Minibinder design against a DUF7878 domain-containing protein

A loop leucine set among acidic neighbours was the most distinctive residue of this site on the DUF7878 domain-containing protein of Propionibacterium acidifaciens. All structures and binding effects here were computed and would need confirming by experiment.

Target sequence: MIVEFKFFDLSTTQIPERSEVGYLIGVEASLVISDHGLVILNEPTFPVLELAWSLGHWTASSPLHDFEFESLDYEEIGVVSIKSHNNKWVVSSCFNPTVSSAPYEREVIFTSIANFIGRLYHELKQTESDAATMLESAFKLL

Starting 66-residue minibinder: MSEEEESEEEREERLMEKYMRLKPIARPTWRFLRELREESGEEDSEEVEEFYQEIVREVIFAAIHQ

A model of the two together, with the target as the first chain:
């Protein structure tokens, strides 16, 4: 019913050092973003913690600007983008430029993000609790 | 050093500031590597991308640890 940020095969084996930046770039998973079966992004080995942390900060920003993911692991800006169109929000990716989500109310997009952050937090908490703590403020804000 | 423990808000602000400083280091490194690949005629492959990612990570952590 909403845009889904699904991930699979969560891995922490590529964390280059036990530091906040090390966790951001080293916590990886296969990421699929879709809208009712329409695939917006499908990327293996994606920095899902960096994305979740960035999205958490975005949702707390005021006024809410367009989101364009600017990852340390990608040359491209906007591998994940969430942009306003007539007071609604569209999810897209520069890797799949002919496809985008339907426009949704902000609250729907925030729910999708909260589900993503919450699931990632709970999975990380079981295996890399120090990395999971980076999401605690983001989790509280949503 | 701070005499008292850092608040959660202060820690998040410090991390965000560090992260924002790393972006202008990482992005030109990626751009340089892409330009080098194009000049050499080397094709894009998973092995090349992994190697470039390692270089970018080395540059990032060198900047953090200097």
């Amino acid at each position: 019913m909403i845009v889904e940020f699904k991930f699979f095969d969560l891995s922490t084996t590529q964390i280059p050092e036990r530091s906040e930046v090390g966790y951001l770039i080293g916590v990886e998973a296969s990421l699929v973003i879709s809208d009712h079966g329409l695939v917006i992004l499908n990327e293996p080995t994606f920095p899902v913690l960096e994305l979740a942390w960035s999205l958490g900060h975005w949702t707390a920003s005021s006024p809410l600007h367009d989101f364009e993911f600017e990852s340390l692991d990608y040359e491209e800006i906007g591998v994940v983008s969430i942009k306003s169109h007539n007071n609604k929000w569209v999810v897209s990716s520069c890797f799949n430029p002919t496809v985008s989500s339907a426009p949704y109310e902000r609250e729907v997009i925030f729910t999708s993000i909260a589900n993503f952050i919450g699931r990632l937090y709970h999975e990380l908490k079981q295996t890399e609790s120090d990395a999971a703590t980076m999401l605690e403020s983001a989790f509280k804000l949503l | 050093m701070s005499e008292e423990e850092e608040s959660e808000e202060e820690r998040e602000e410090r991390l965000m500031e560090k992260y924002m400083r790393l972006k202008p280091i990482a992005r030109p490194t990626w751009r340089f590597l892409r330009e080098l690949r194009e000049e050499s005629g080397e094709e894009d492959s998973e092995e090349v991308e992994e190697f470039y990612q390692e270089i970018v990570r080395e540059v990032i952590f060198a900047a953090i640890h200097q």

That leucine, target Leu72, touched both binder helices. The first helix also lay against target Trp53 and the loop's acidic residues, while the second covered target Val21 and Ile25. Each candidate was built on the running best, initially the starting design, and every substitution was in the binder.

The first candidate changed glutamate 8 to proline and arginine 14 to threonine, both in the first helix. The short version was likely better binding. Glu8 had paired with target Lys140 but sat near the like-charged Glu136, and Arg14 had only grazed target Glu20. Neither replacement made a lasting contact. Binder Leu15 gained target Leu24 and binder Arg31 gained target Glu75, while binder Glu12 lost its hydrogen bonds. These indirect shifts left the cause unclear. Both substitutions were carried forward.

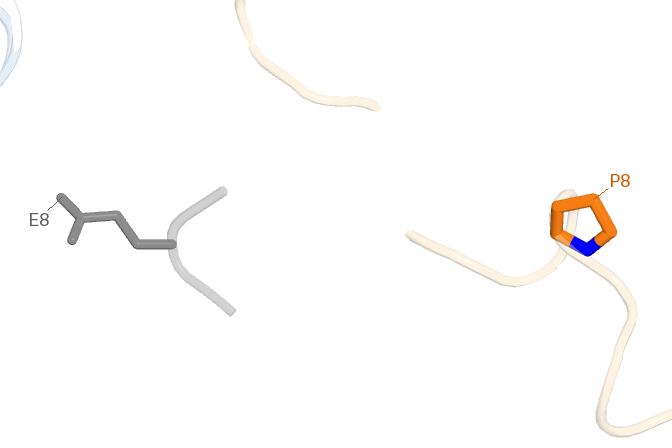
Glutamate 8 to proline, with the old binder overlaid on the new pose, the old side chain gray and the new orange; target residues, blue in close-ups, are too distant to appear. Only one of the repeated predictions is pictured each time, with dashes for its possible hydrogen bonds; some don't hold up in repeat predictions, and the text doesn't count them.

If leucine 15 to valine and arginine 27 to tyrosine were made in the first helix, binding would probably be compromised. Val15 kept target Glu20 and Trp53 but no longer reached Leu24. Tyr27 still lay against target Ile77 but lacked the arginine's hydrogen bond to the Glu75 backbone. Binder Arg31 and Arg34 also lost contacts with the acidic loop, so a looser hold there may have mattered.

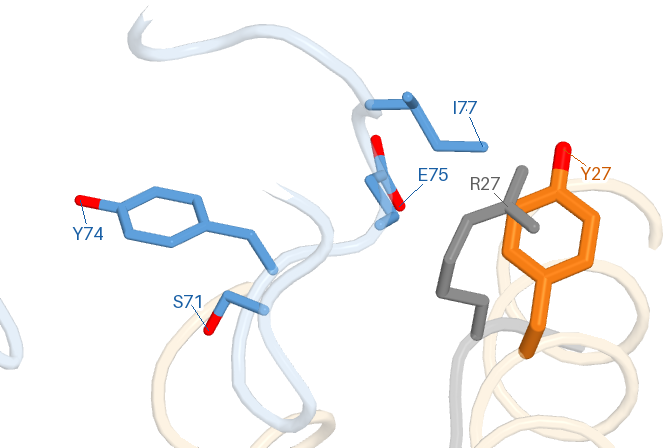
Arginine 27 to tyrosine, with target Ser71, Tyr74, Glu75 and Ile77.

With leucine 22 to alanine and lysine 23 to glutamine, also in the first helix, the predicted interface was about as good as that of the running best. Ala22 kept target Leu72 but gave up Val21. Gln23 traded packing against target Glu70 for a hydrogen bond to its backbone and contact with Leu72. Losses and gains may have cancelled, and neither substitution was kept.

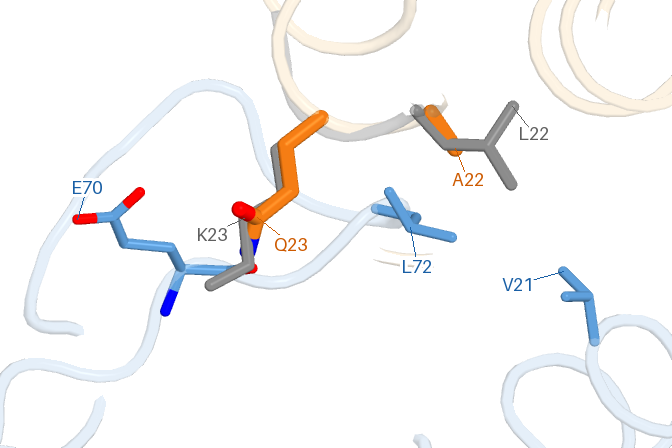
Lysine 23 to glutamine and leucine 22 to alanine, with target Val21, Glu70 and Leu72.

With tryptophan 30 to aspartate in the first helix and arginine 57 to leucine in the second, predicted binding went down sharply. No reliable pose emerged. Trp30 had hydrogen-bonded to the target Leu72 backbone and rested on Asp73 and Glu75, which could repel an aspartate. Arg57 had formed a salt bridge with target Glu28 and hydrogen bonds to the Gln14 and Ile25 backbones, none available to a leucine side chain.

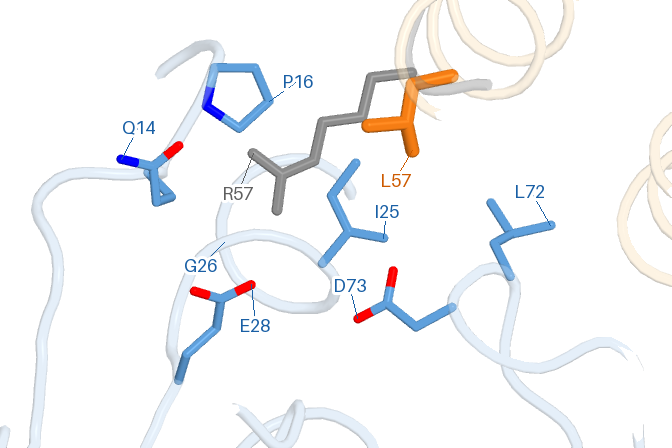
Arginine 57 to leucine, near target Gln14, Ile25, Glu28 and Asp73.

The predicted effect of methionine 16 to proline and leucine 22 to glutamine was a large reduction in binding, with no dependable placement. Binder Met16 had covered target Trp53 and His57, and Leu22 had bridged target Val21 and Leu72. A mid-helix proline may have disrupted the backbone, while glutamine brought a polar group to a hydrophobic patch.

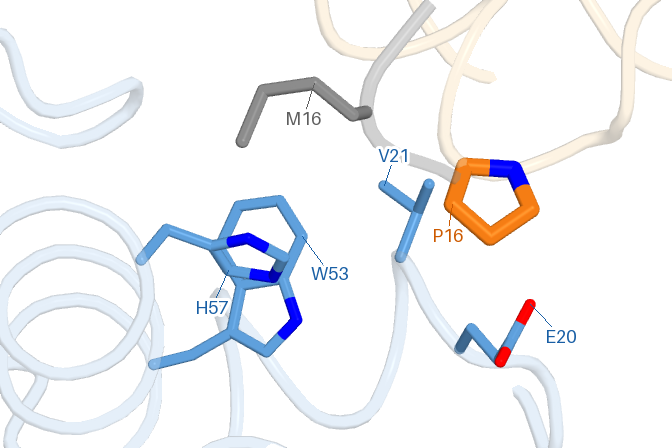
Methionine 16 to proline, overlaid on the earlier pose, with target Glu20, Val21, Trp53 and His57.

Between the running best and a candidate with arginine 27 to methionine and phenylalanine 61 to arginine, the predicted better binder was the running best, by far. The candidate could not be placed reliably. Phe61, in the second helix, had rested on target Pro16, Glu17, Val21, Gly22 and Ile25, a mostly nonpolar surface probably unsuited to a charge. Met27 could not supply the arginine's hydrogen bond to the target loop.

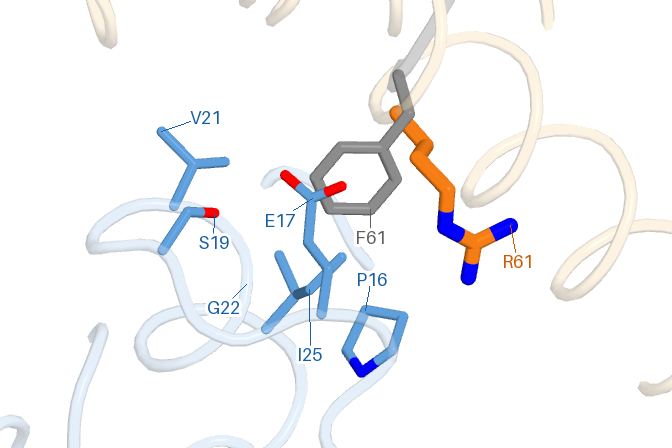
Phenylalanine 61 to arginine, near target Pro16, Glu17, Val21 and Ile25.

For arginine 34 to glutamine and arginine 57 to phenylalanine, the verdict was likely much worse binding, and the pose was uncertain. Arg34, in the first helix, had paired with target Glu75 and Glu76, and Arg57 with Glu28. Removing both charges plausibly cost attraction to this acidic surface, and phenylalanine offered no replacement hydrogen bonds.

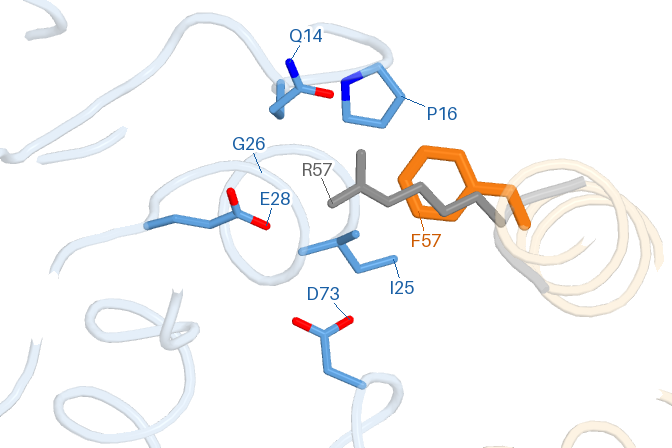
Arginine 57 to phenylalanine, near target Gln14, Ile25, Glu28 and Asp73.

Changing alanine 26 to phenylalanine and isoleucine 60 to valine would probably compromise binding severely. No trustworthy pose was found. The original residues had met target Leu72 from opposite binder helices. Phenylalanine may have crowded a space that suited alanine, while valine shortened the other side's reach.

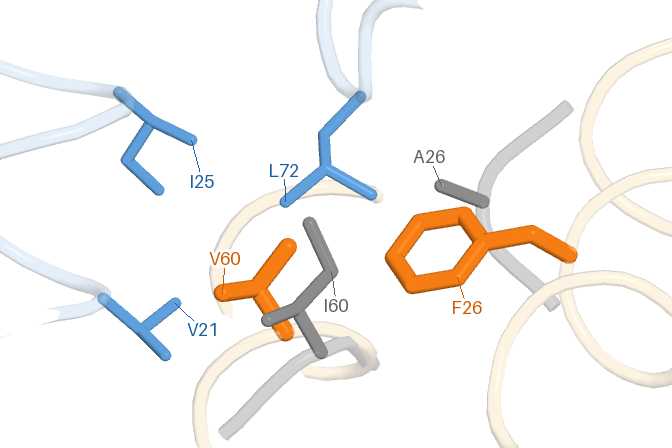
Isoleucine 60 to valine and alanine 26 to phenylalanine, overlaid on the earlier pose, with target Val21, Ile25 and Leu72.

With tyrosine 19 to aspartate and arginine 31 to glutamate, the predicted interface was far poorer than that of the running best and had no settled pose. Tyr19, in the first helix, had nestled against target Leu24, Glu50, Trp53 and Leu72, hydrogen-bonding to Glu50 and the Glu70 backbone. Arg31 had paired with target Glu75. Both replacements put negative charge near target glutamates, probably adding repulsion to the lost packing.

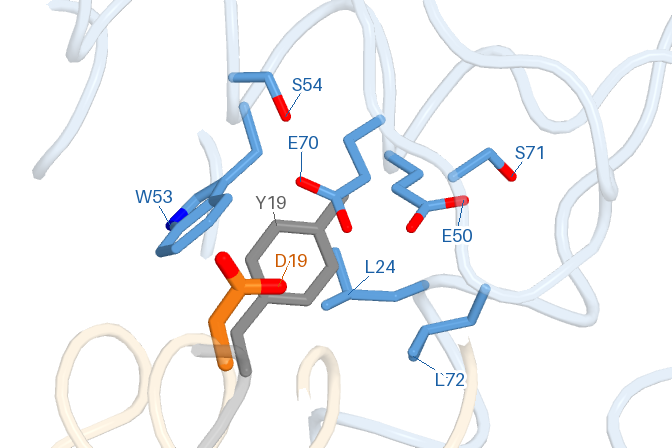
Tyrosine 19 to aspartate, near target Leu24, Glu50, Trp53 and Leu72.

With leucine 15 to tyrosine and arginine 57 to valine, expected binding dropped steeply, and the binder's position was unresolved. Tyrosine may have been too bulky for the leucine's place against target Glu20, Leu24 and Trp53. Valine, like leucine and phenylalanine before it, could not replace the polar contacts of Arg57.

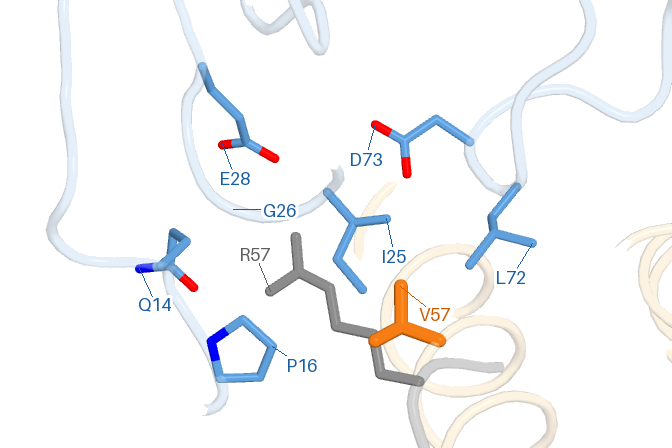
Arginine 57 to valine, near target Gln14, Ile25, Glu28 and Asp73.

The predicted effect of leucine 15 to valine and arginine 57 to histidine was an improvement on the running best. Val15 again gave up target Leu24. Binder His57 lost the Glu28 salt bridge and backbone hydrogen bonds but stayed against target Ile25 and hydrogen-bonded to Asp73. This suggested that position 57 needed hydrogen bonding more than arginine itself, though neither substitution was tested alone. Both were carried forward.

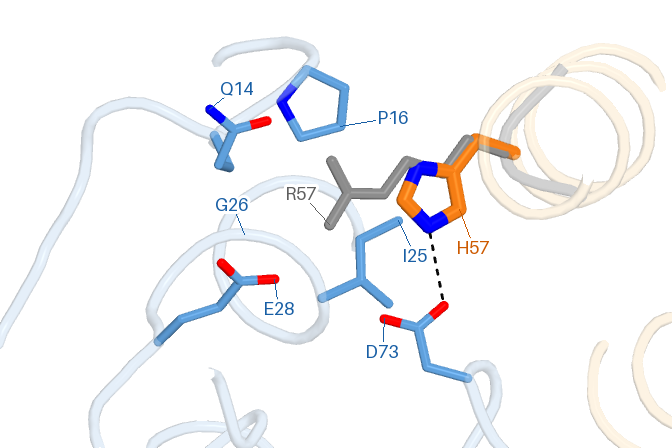
Arginine 57 to histidine, near target Ile25, Glu28 and Asp73.

Set against a candidate with arginine 34 to glutamine and phenylalanine 61 to histidine, the running best was predicted to bind far better. Gln34 only brushed target Glu75, where arginine had made a salt bridge. His61 hydrogen-bonded to target Glu17 but lost the phenylalanine's broad packing, apparently a poor exchange.

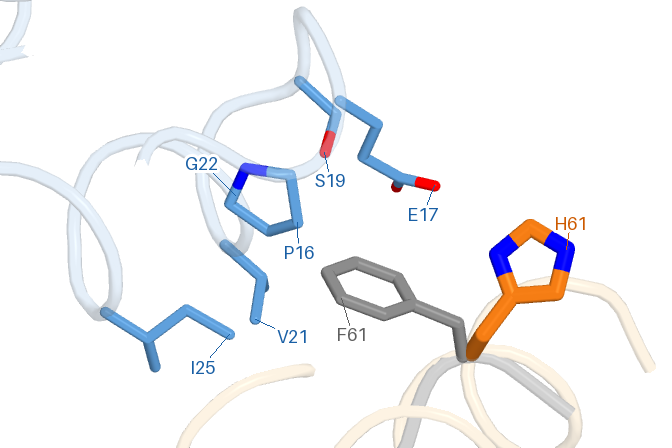
Phenylalanine 61 to histidine, near target Pro16, Glu17, Val21 and Ile25.

Valine 15 to tyrosine with phenylalanine 61 to valine meant likely much worse binding, with no credible pose. Tyrosine again may have crowded the spot beside target Glu20 and Trp53. Val61 was nonpolar but perhaps too short to cover target Pro16 and Val21.

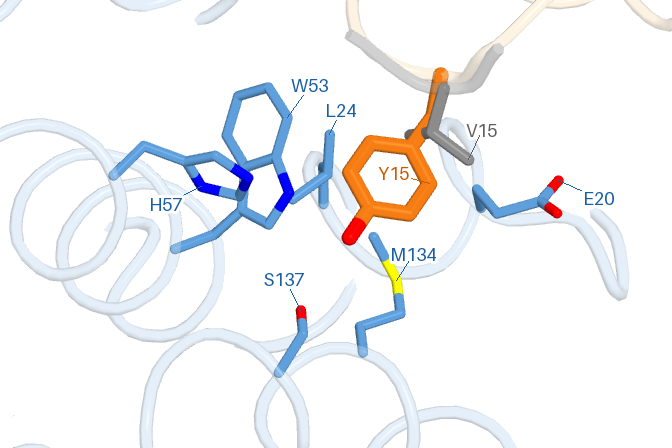
Valine 15 to tyrosine, near target Glu20, Leu24, Trp53 and His57.

If phenylalanine 61 to tyrosine and isoleucine 64 to phenylalanine were made in the second helix, binding would probably suffer greatly. Tyr61 kept the old contacts except target Gly22, Phe64 still touched target Val21, and binder Arg31 lost its packing on target Glu75. Such modest contact changes did not explain so large a drop.

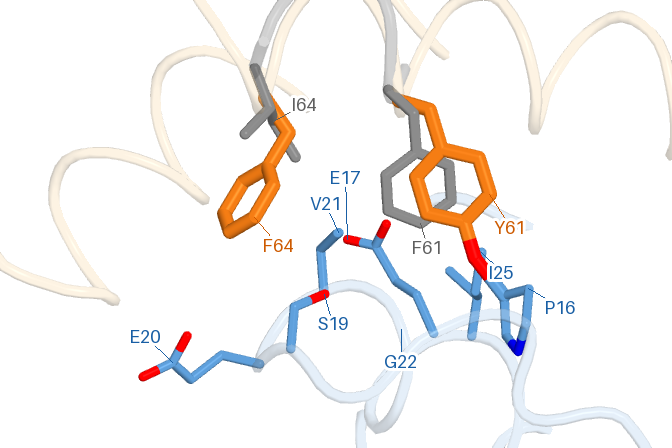
Phenylalanine 61 to tyrosine and isoleucine 64 to phenylalanine, near target Pro16, Val21, Gly22 and Ile25.

With methionine 16 to leucine and phenylalanine 61 to glutamate, the modelled interface fell far short of the running best and could not be placed with confidence. Leucine preserved the nonpolar character facing target Trp53 and His57. Glutamate seemed the likelier cause, bringing negative charge to a hydrophobic patch beside target Glu17.

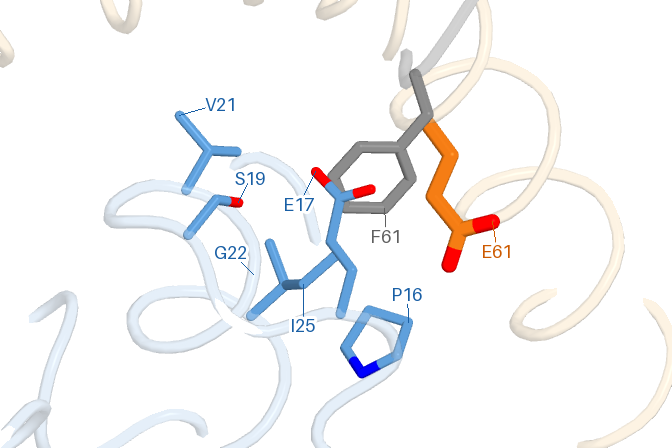
Phenylalanine 61 to glutamate, near target Pro16, Glu17, Val21 and Ile25.

With isoleucine 60 to glutamate and phenylalanine 61 to asparagine, predicted binding went down heavily, leaving no clear pose. Two polar side chains probably could not replace the second helix's nonpolar cover over target Leu72, Val21 and Ile25.

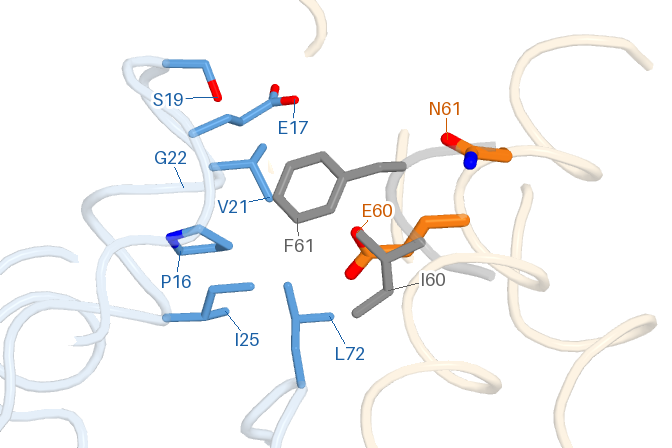
Phenylalanine 61 to asparagine and isoleucine 60 to glutamate, overlaid on the earlier pose, near target Val21, Ile25 and Leu72.

The computed effect of lysine 18 to leucine and phenylalanine 61 to methionine was improved binding. Lys18, in the first helix, had no persistent contact in the running best, whereas Leu18 lay against target Val21. Met61 kept target Pro16, Glu17 and Val21 but released Gly22 and Ile25, and binder Ile60 now reached that Ile25. Binder Arg11 gained a salt bridge to target Glu20, and binder Glu12 a hydrogen bond to target Ser137. Fuller nonpolar cover of Val21 may have helped, and both substitutions were carried forward.

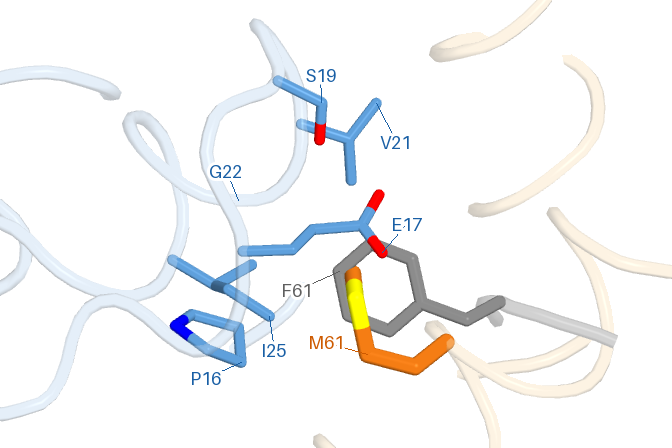
Phenylalanine 61 to methionine, near target Pro16, Glu17, Val21 and Ile25.

Between the running best and a candidate with tryptophan 30 to phenylalanine and glutamine 53 to lysine, the predictions strongly preferred the running best. The pose shifted. Phe30, lacking the indole NH that had bonded to the target Leu72 backbone, moved from Asp73, Tyr74 and Glu75 onto Ile25 and Leu72. Lys53, in the second helix, exchanged a hydrogen bond with target Glu28 for contact with Pro16. New polar contacts from binder Arg27 and Arg34 to the loop apparently did not compensate.

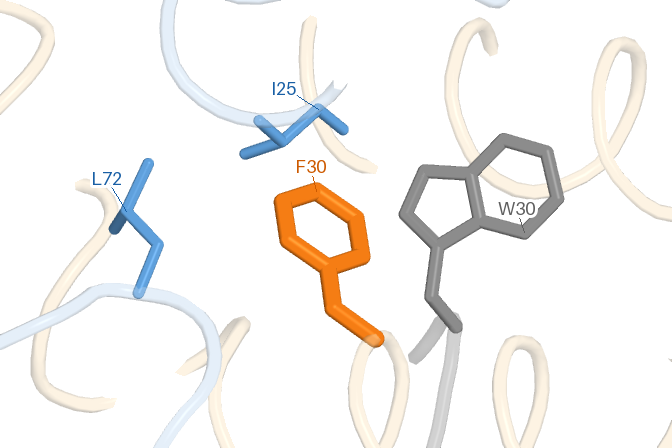
Tryptophan 30 to phenylalanine, with the old binder overlaid on the new pose, beside target Ile25 and Leu72.

The best design overall carried Pro8, Thr14, Val15, Leu18, His57 and Met61. It had a confidently modelled interface and was predicted to bind far better than the start.

Final sequence: MSEEEESPEEREETVMELYMRLKPIARPTWRFLRELREESGEEDSEEVEEFYQEIVHEVIMAAIHQ

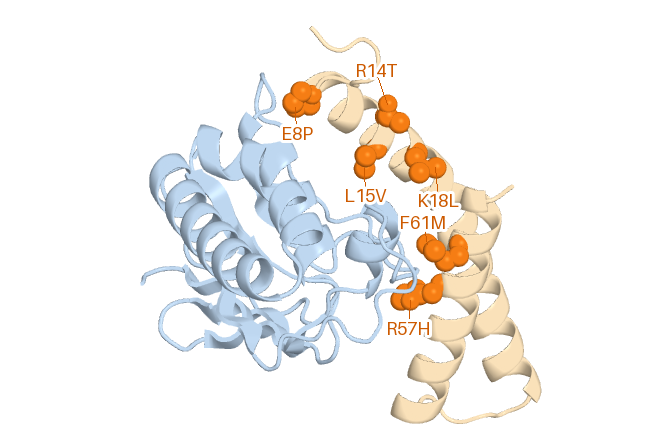
The final complex, with the target pale blue, the binder pale orange and side chains differing from the start as orange spheres.

Since substitutions came in pairs, individual preferences remained inferences. The predictions favored nonpolar cover of target Val21, Ile25 and Leu72, supplied by binder Leu18, Leu22, Ala26, Ile60, Ile64 and methionine or phenylalanine at 61. Against target Trp53, they favored valine or leucine at 15, Met16 and the hydrogen-bonding Tyr19. Along the acidic loop, they favored Trp30 with its backbone hydrogen bond, arginines at 27, 31 and 34, and a hydrogen-bond donor at 57, such as histidine. They disfavored acidic residues facing target carboxylates, polar or short side chains at 61, purely nonpolar ones at 57, bulky rings at 15 or 26, and proline at 16.